# Minibinder substitutions against a *Lactobacillus helveticus* protein

The target was the dynein regulatory complex protein 1/2 N-terminal domain-containing protein from *Lactobacillus helveticus*.

Target sequence: METPEAKQEVQSHGFSKDDYILTLKKQLEDQKKQYEQVISSKDETISSLKETIATSQKSYDDYEGSISC

Starting binder sequence: MSSKETAEIILSQTEDLLSILKKSPATEEDIELAKMGLKQAVINIKLADPDMSDDEVEEIIQKIEDAENSIEELEAIVKILKKRLKA

The two are predicted to dock like this:
């Protein structure tokens, strides 16, 4: 069972230290959200590009099929 | 959709992907997809412009292959192809 003394140290001195820690946690959370947005945008772009390539190849293949054999 | 329109869309999507890859780790698969996009765009530009020579197509395909993992080189090729497409 953890003791509250580690927490009290933070409470007693710590609203300045707590403010700094909270600022760092917010900065980390903001970085995580930005990275998640980048990854989501990447996944969407990859999916769209793959679809467009596939559609373009299908159109070309249909052209060759109309030529026969 | 016309070959010109298809090339425009592929180039825009490839440019967007390359921009994202500058902000995040790029995998080998990501780079290969960008190269596939560029090659497909070249095919569509050739279909839309019968005056484009086979030698020019081969030269651009070789540039795409030679770019290796260089996002900057692939972006430069996007710009070349956009310019060619508007010509």
């Amino acid at each position: 069972m953890e003791t509250p003394e580690a927490k009290q140290e933070v409470q007693s001195h710590g609203f300045s230290k707590d403010d700094y820690i909270l600022t760092l946690k917010k900065q980390l959370e903001d970085q995580k959200k930005q990275y998640e947005q980048v990854i989501s945008s990447k996944d969407e772009t990859i999916s769209s590009l793959k679809e467009t390539i596939a559609t373009s190849q299908k159109s070309y293949d249909d052209y060759e099929g109309s030529i026969s054999c | 959709m016309s070959s010109k329109e298809t090339a425009e869309i592929i180039l825009s999507q490839t440019e967007d992907l390359l921009s994202i890859l500058k902000k995040s780790p790029a995998t080998e698969e990501d780079i290969e997809l960008a190269k596939m996009g560029l090659k497909q765009a070249v095919i569509n530009i050739k279909l839309a412009d019968p005056d484009m020579s086979d030698d020019e197509v081969e030269e651009i395909i070789q540039k795409i292959e030679d770019a290796e993992n260089s996002i900057e080189e692939l972006e430069a090729i996007v710009k070349i192809l956009k310019k060619r497409l508007k010509a």

All structures and effects on binding described here were computed, not measured.

## Trial 1

S24I improved predicted target engagement relative to the starting design. In a binder loop, serine had only grazed target V38 and K42, whereas isoleucine packed against both and reached Y35. The larger nonpolar side chain probably covered this greasy patch better. The substitution was kept.

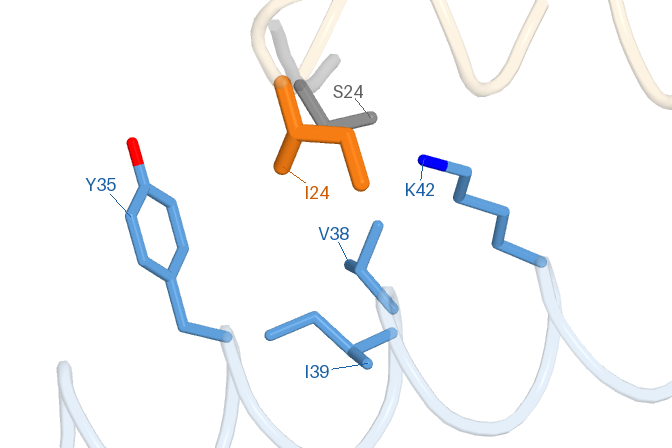
S24I with target Y35, V38, I39 and K42 (old side chain gray, new orange, target blue). Here and below, any dashes link polar atoms that lie close in one sampled model; the text goes by what most predictions agree on, which may be fewer bonds.

## Trial 2

After L17K/D30Y/Q40E/L47I, the predicted interface was far less stable, and the variant was dropped. It could not be placed reliably on the target. D30Y removed the charge that paired with target K42, and L17K put a positive charge near that lysine and the nonpolar I46 and L49. Either could have contributed, but neither was tested alone.

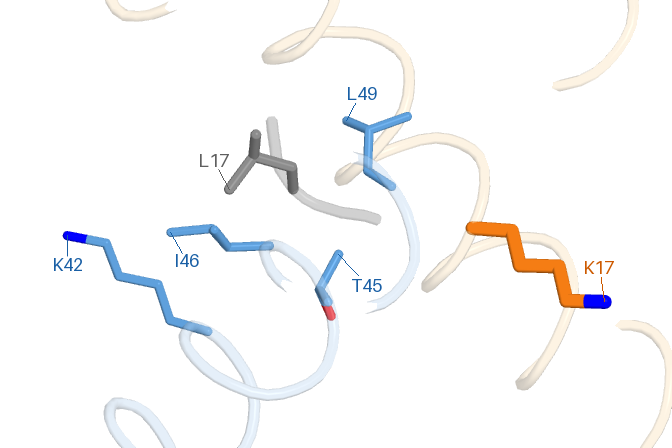
L17K, overlaid on the earlier design's pose, with target K42, T45, I46 and L49.

## Trial 3

With I10H in place, predicted binding was far weaker than for the best design so far. Isoleucine in binder helix 1 had packed on target T52, and histidine left no dependable bound arrangement. This single change suggested that the site suits an aliphatic side chain much better than a polar ring. I10 was retained.

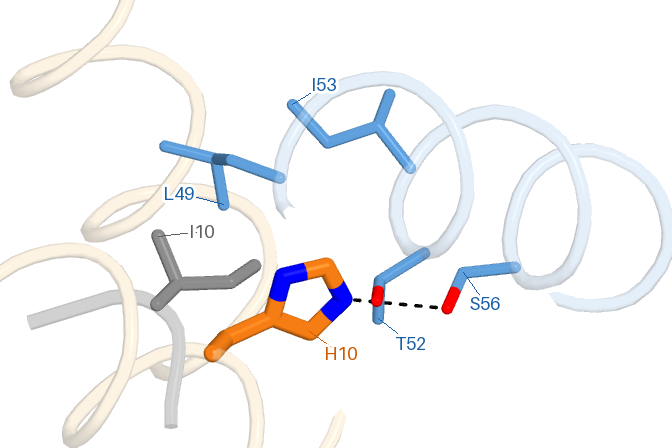
I10H with target L49, T52, I53 and S56.

## Trial 4

T6I/Q13E/I43V left predicted engagement about the same and was not adopted. Binder I6 packed on target S56, and binder I9 gained contact with T52, without apparent benefit. Glutamate, similar in shape to glutamine, preserved position 13's packing on target S48 and L49 and its hydrogen bond to T52. Position 43 had no persistent target contact in either form.

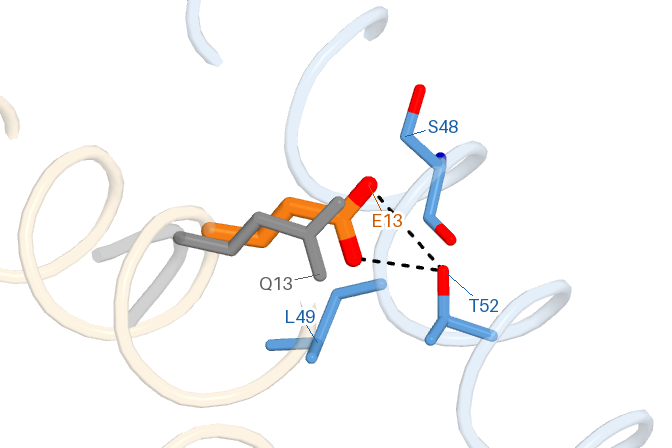
Q13E with target S48, L49 and T52.

## Trial 5

The modelled interface after D54N was plausibly as stable as before. Neither side chain at this helix 3 position held a contact with the target, which may explain why removing the charge mattered little. The substitution was set aside.

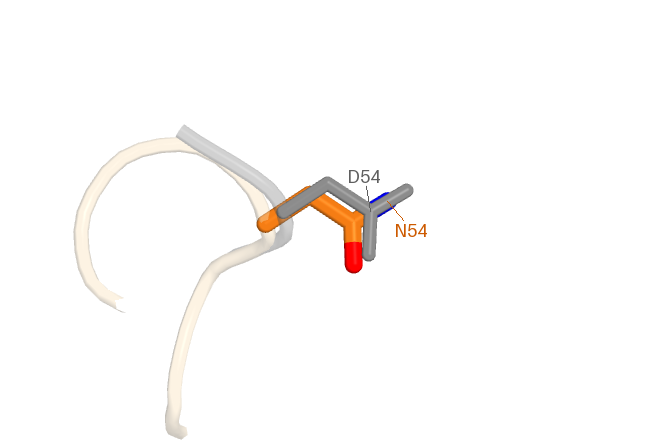
D54N, with no target residue near enough to be drawn.

## Trial 6

With Q13L/I20K/L33D/N44Y, computed binding was far weaker, and the variant was discarded. No credible complex emerged. The original Q13 and N44 had hydrogen-bonded to target T52 and S56, while I20 had packed on target S41 and K42, and L33 on I46, L49 and K50. Charging two nonpolar packing positions was likely costly, although the four effects could not be separated.

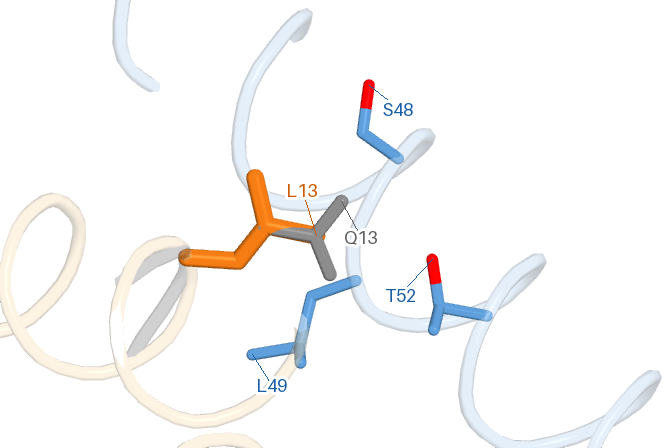
Q13L, overlaid on the earlier design's pose, with target S48, L49 and T52.

## Trial 7

T6I/I10L/D16E/Q40H improved predicted engagement and became the best design so far. Binder L10 stayed on target T52 and added I53. The longer E16 hydrogen-bonded to target T45, which aspartate had only brushed. H40 kept the hydrogen bond to target S56 and packed on I53, S56 and Q57.

Binder I6 and I9 made the same contacts as in trial 4, and Q13 gained a hydrogen bond to the target's S48 backbone, while binder L47 left target Y60. Fuller coverage of the target helix may explain the gain, but no substitution was isolated.

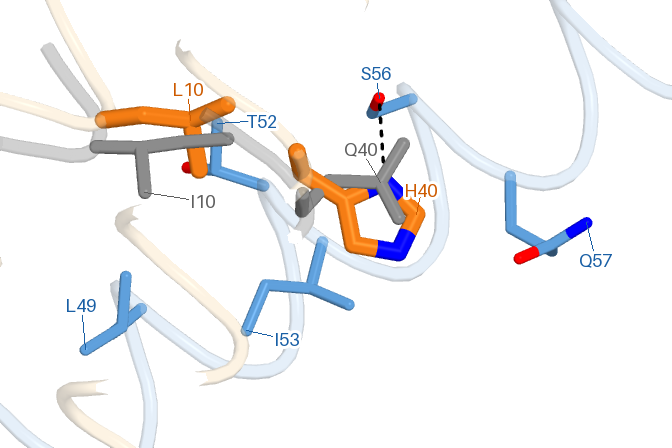
Q40H and I10L with target L49, T52, I53, S56 and Q57.

## Trial 8

After I9H, the interface was predicted to be about as stable as before, and I9 was kept. Histidine largely withdrew from target T52, and binder Q13 lost its backbone hydrogen bond, while binder I6 picked up target T55. Position 9 thus seemed more forgiving of histidine than its neighbor at 10.

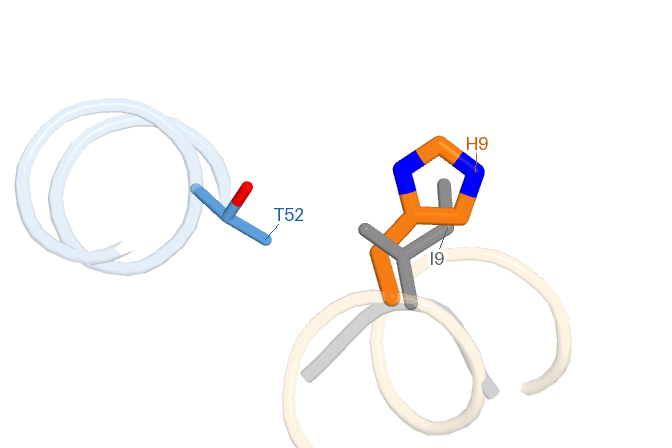
I9H with target T52.

## Trial 9

With I6L/L10E/E16F/L17Y, predicted binding fell far below that of the best design so far, which was retained. The binder's placement became uncertain. L10E put a charge where leucine had packed on target T52 and I53, E16F removed the group that hydrogen-bonded to target T45, and L17Y added bulk nearby. The result fitted a nonpolar preference at position 10 without proving it.

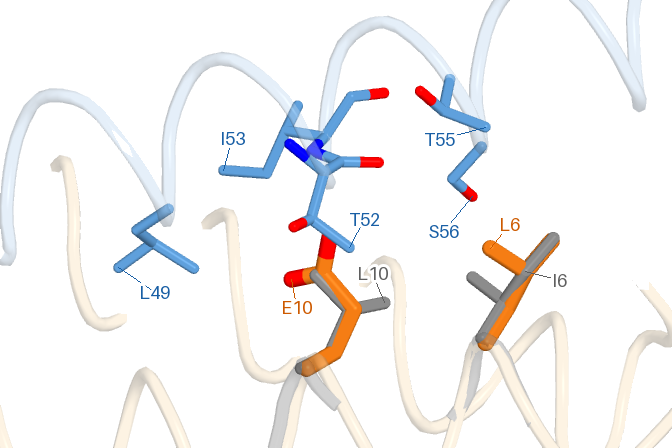
L10E and I6L, overlaid on the earlier design's pose, with target L49, T52, I53, T55 and S56.

## Trial 10

L47Y/D54N/E68G improved predicted engagement, and all three were carried forward. Leucine at binder position 47 had packed on target Y63. Tyrosine, with its broad ring and hydroxyl, also reached target S59 and hydrogen-bonded to the Y63 backbone. Binder N54 now packed on target Y63 and I67, while G68, in a loop, made no lasting contact.

Binder M36 and H40 gained target Y60, and I43 gained Y63, although I6 left S56. Better enclosure of the two target tyrosines probably helped. D54N alone had been neutral in trial 5, so any contribution from it appeared to depend on context.

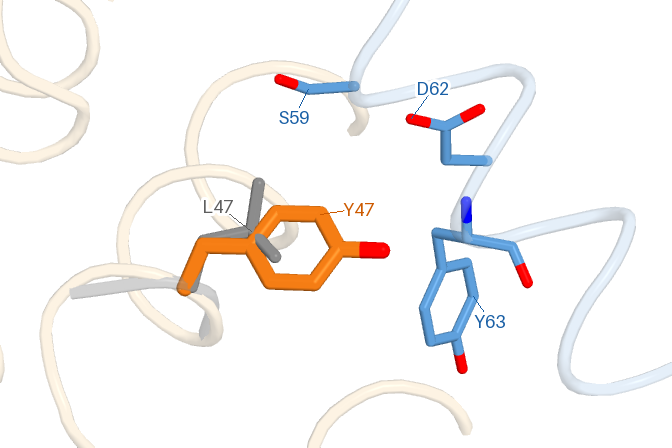
L47Y with target S59, D62 and Y63, the old binder overlaid on the new pose.

## Trial 11

The computed interface after L21F/D30Q/L33A/N54W was far less stable, and the variant was rejected. Alanine gave up most of binder L33's packing on target I46, L49 and K50. Q30 replaced the salt bridge to target K42 with a hydrogen bond, and W54 lost target Y63 and I67. Binder M36 and I43 also left the target tyrosines. New packing, including binder F21 on target K42, apparently could not compensate.

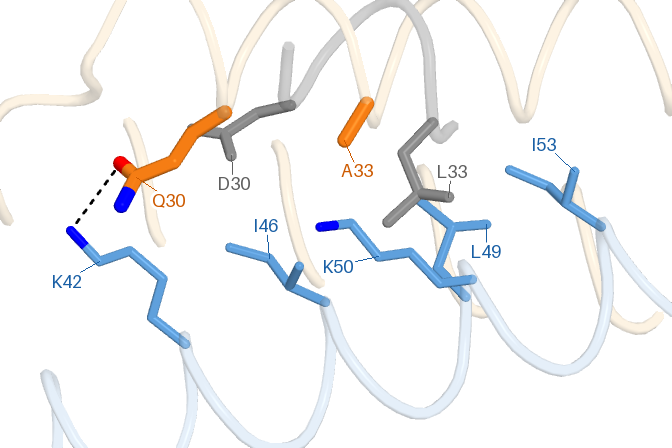
L33A and D30Q with target K42, I46, L49, K50 and I53.

## Trial 12

With I9K/M36R/I61K, predicted binding was weaker, so the substitutions were not kept. Binder K9 still packed on target T52, and K61 had no stable contact. R36 held target I53 but lost Y60, as did binder H40 and I43, and I43 also left Y63. This broad loosening around the tyrosines may account for the decline.

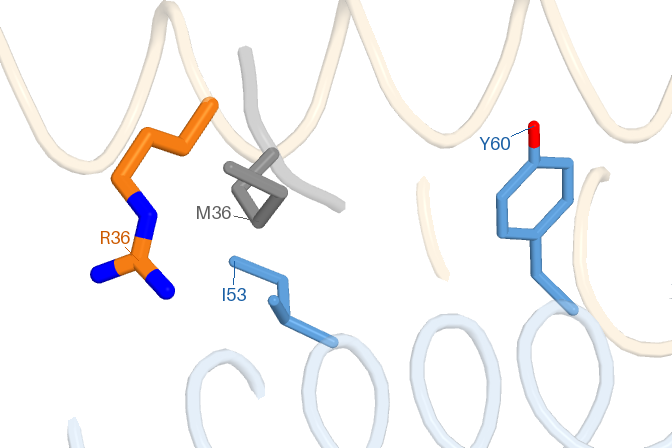
M36R with target I53 and Y60.

## Trial 13

L10H/I20T/I24M/K46P sharply reduced predicted engagement and was discarded. No reliable binding geometry was found. Histidine at position 10 had already been damaging alone. The other changes altered binder side chains that packed on target Y35, V38, S41, K42 and Y63, and proline could also have distorted binder helix 2.

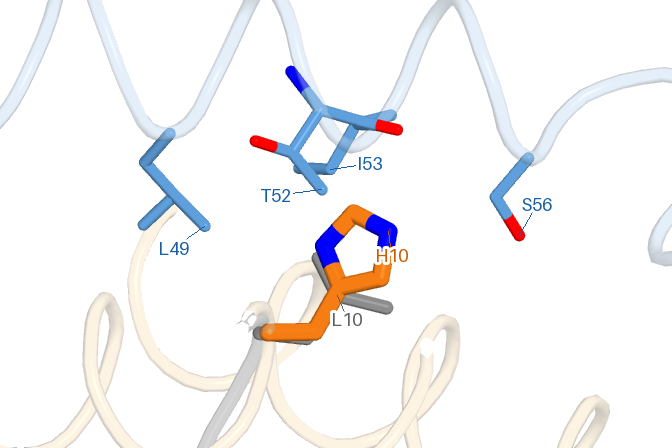
L10H, overlaid on the earlier design's pose, with target L49, T52, I53 and S56.

## Trial 14

After E29D, the modelled interface was plausibly as stable as before. The substitution shortened an acidic side chain in binder helix 2 that made no sustained target contact at either length. It was not adopted.

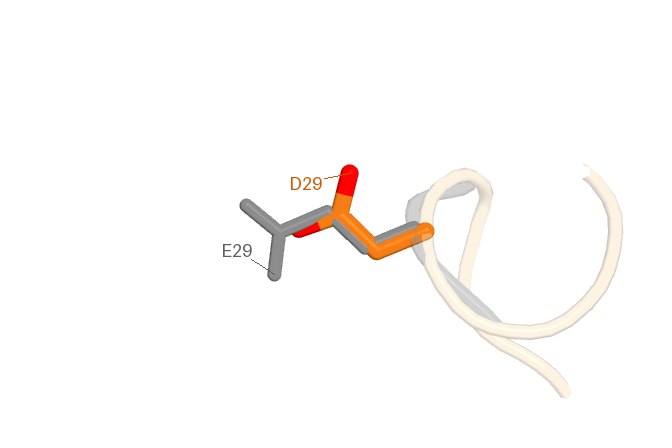
E29D, with no target residue near enough to be drawn.

## Trial 15

With Q13E/I43V/Y47N/K86A, expected binding was about the same, and the best design so far stood. Binder E13 kept glutamine's contacts except the backbone hydrogen bond to target S48, and V43 still packed on target Y60 and Y63. N47 lost nearly all of tyrosine's contacts, binder K39 gained target Y60, and A86 stayed off the interface. Y47 therefore appeared dispensable in this combination.

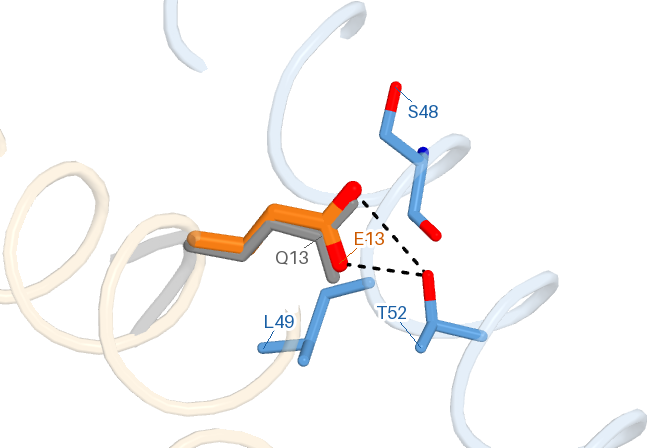
Q13E with target S48, L49 and T52.

## Trial 16

M36R/K46F/I61K left predicted engagement comparable and was not carried forward. Binder R36 again lost target Y60, and N54 left I67. However, F46 maintained packing on target Y63, and K61 formed a salt bridge with target E64. Unlike in trial 12, binder H40 and I43 stayed on the tyrosines, suggesting that M36R and I61K did not by themselves dictate that earlier decline.

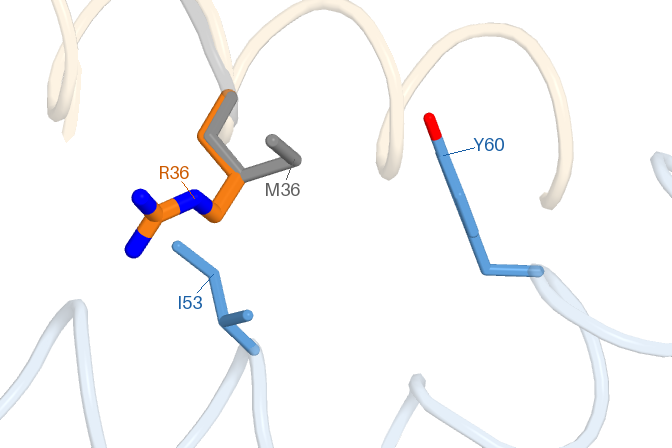
M36R with target I53 and Y60.

## Trial 17

After I9V/I20L/D30E/E58S, predicted interface stability was little changed, and the variant was set aside. Binder V9 and L20 preserved the earlier packing, and E30 kept the salt bridge to target K42 while reaching I46. S58 lost its hold on target Y63, but binder N54 hydrogen-bonded to that tyrosine while leaving I67. The mostly conservative chemistry probably explained the tolerance.

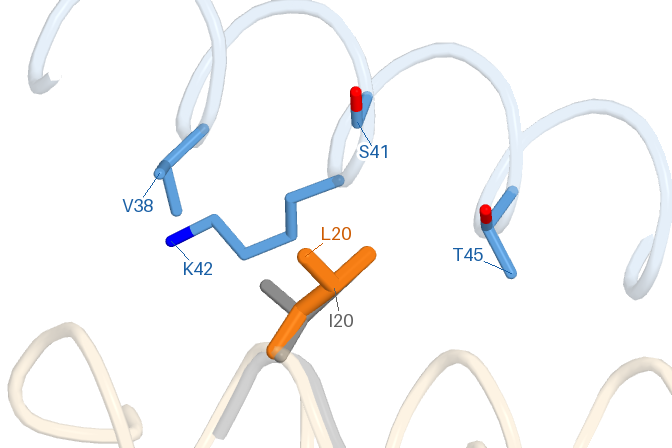
I20L with target V38, S41, K42 and T45.

## Trial 18

With I24S/Y47L/N54D, which restored three starting residues, predicted binding was weaker, and the variant was dropped. Binder S24 lost target Y35 and only skimmed V38 and K42. L47 lost target Y63, and D54 hydrogen-bonded to Y63 but left I67. Binder K23 and M36 also released target V38 and Y60. Thinner packing at both ends of the site likely outweighed the new hydrogen bonds.

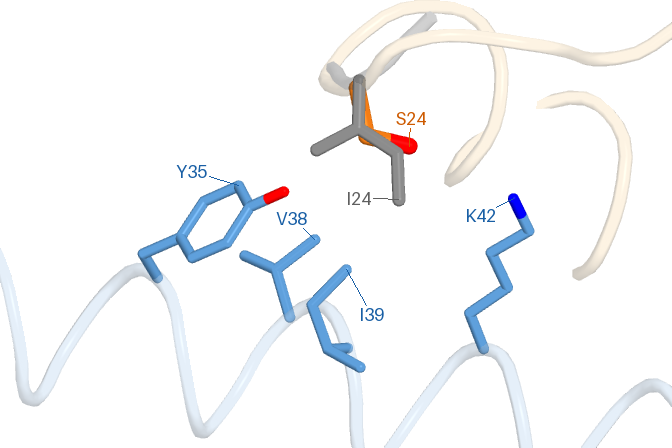
I24S with target Y35, V38, I39 and K42.

## Final design

The best design overall came from trial 10 and carried T6I/I10L/D16E/S24I/Q40H/L47Y/D54N/E68G. Its interface was modelled with confidence, and its predicted binding was far better than that of the start.

Final binder sequence: MSSKEIAEILLSQTEELLSILKKIPATEEDIELAKMGLKHAVINIKYADPDMSNDEVEEIIQKIEDAGNSIEELEAIVKILKKRLKA

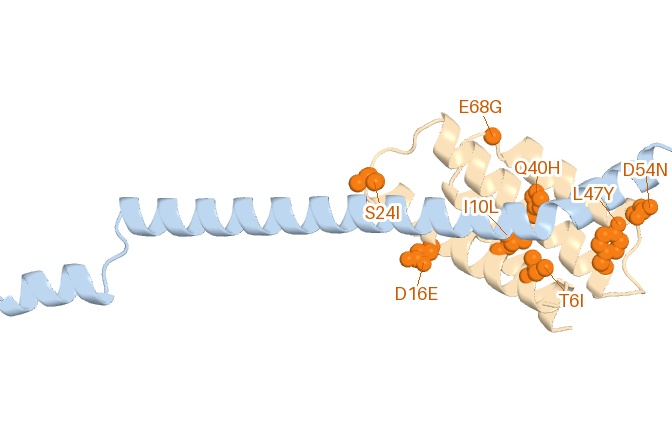
The final complex, with the target pale blue, the binder pale orange and side chains that differ from the start as orange spheres.

## What the predictions favor

The predictions favored nonpolar packing along the target helix from Y35 to I67. The clearest preferences were isoleucine over serine at binder position 24, against target Y35, V38 and K42, and an aliphatic residue at position 10, against target T52 and I53. Evidence from combined substitutions also supported isoleucine or leucine at 20 and leucine at 33.

Among polar contacts, the better designs kept an acid at binder position 30 for target K42, glutamine or glutamate at 13 for T52, glutamate at 16 for T45, and H40 and N44 for S56. Collective coverage of target Y60 and Y63 by binder positions 36, 40, 43, 46, 47, 54 and 58 appeared useful, although individual contacts there could be traded.

The changes to avoid were histidine or a charge at binder position 10 and, less certainly, charges at 17, 20 or 33, a small residue at 33, loss of the acid at 30, and proline in helix 2.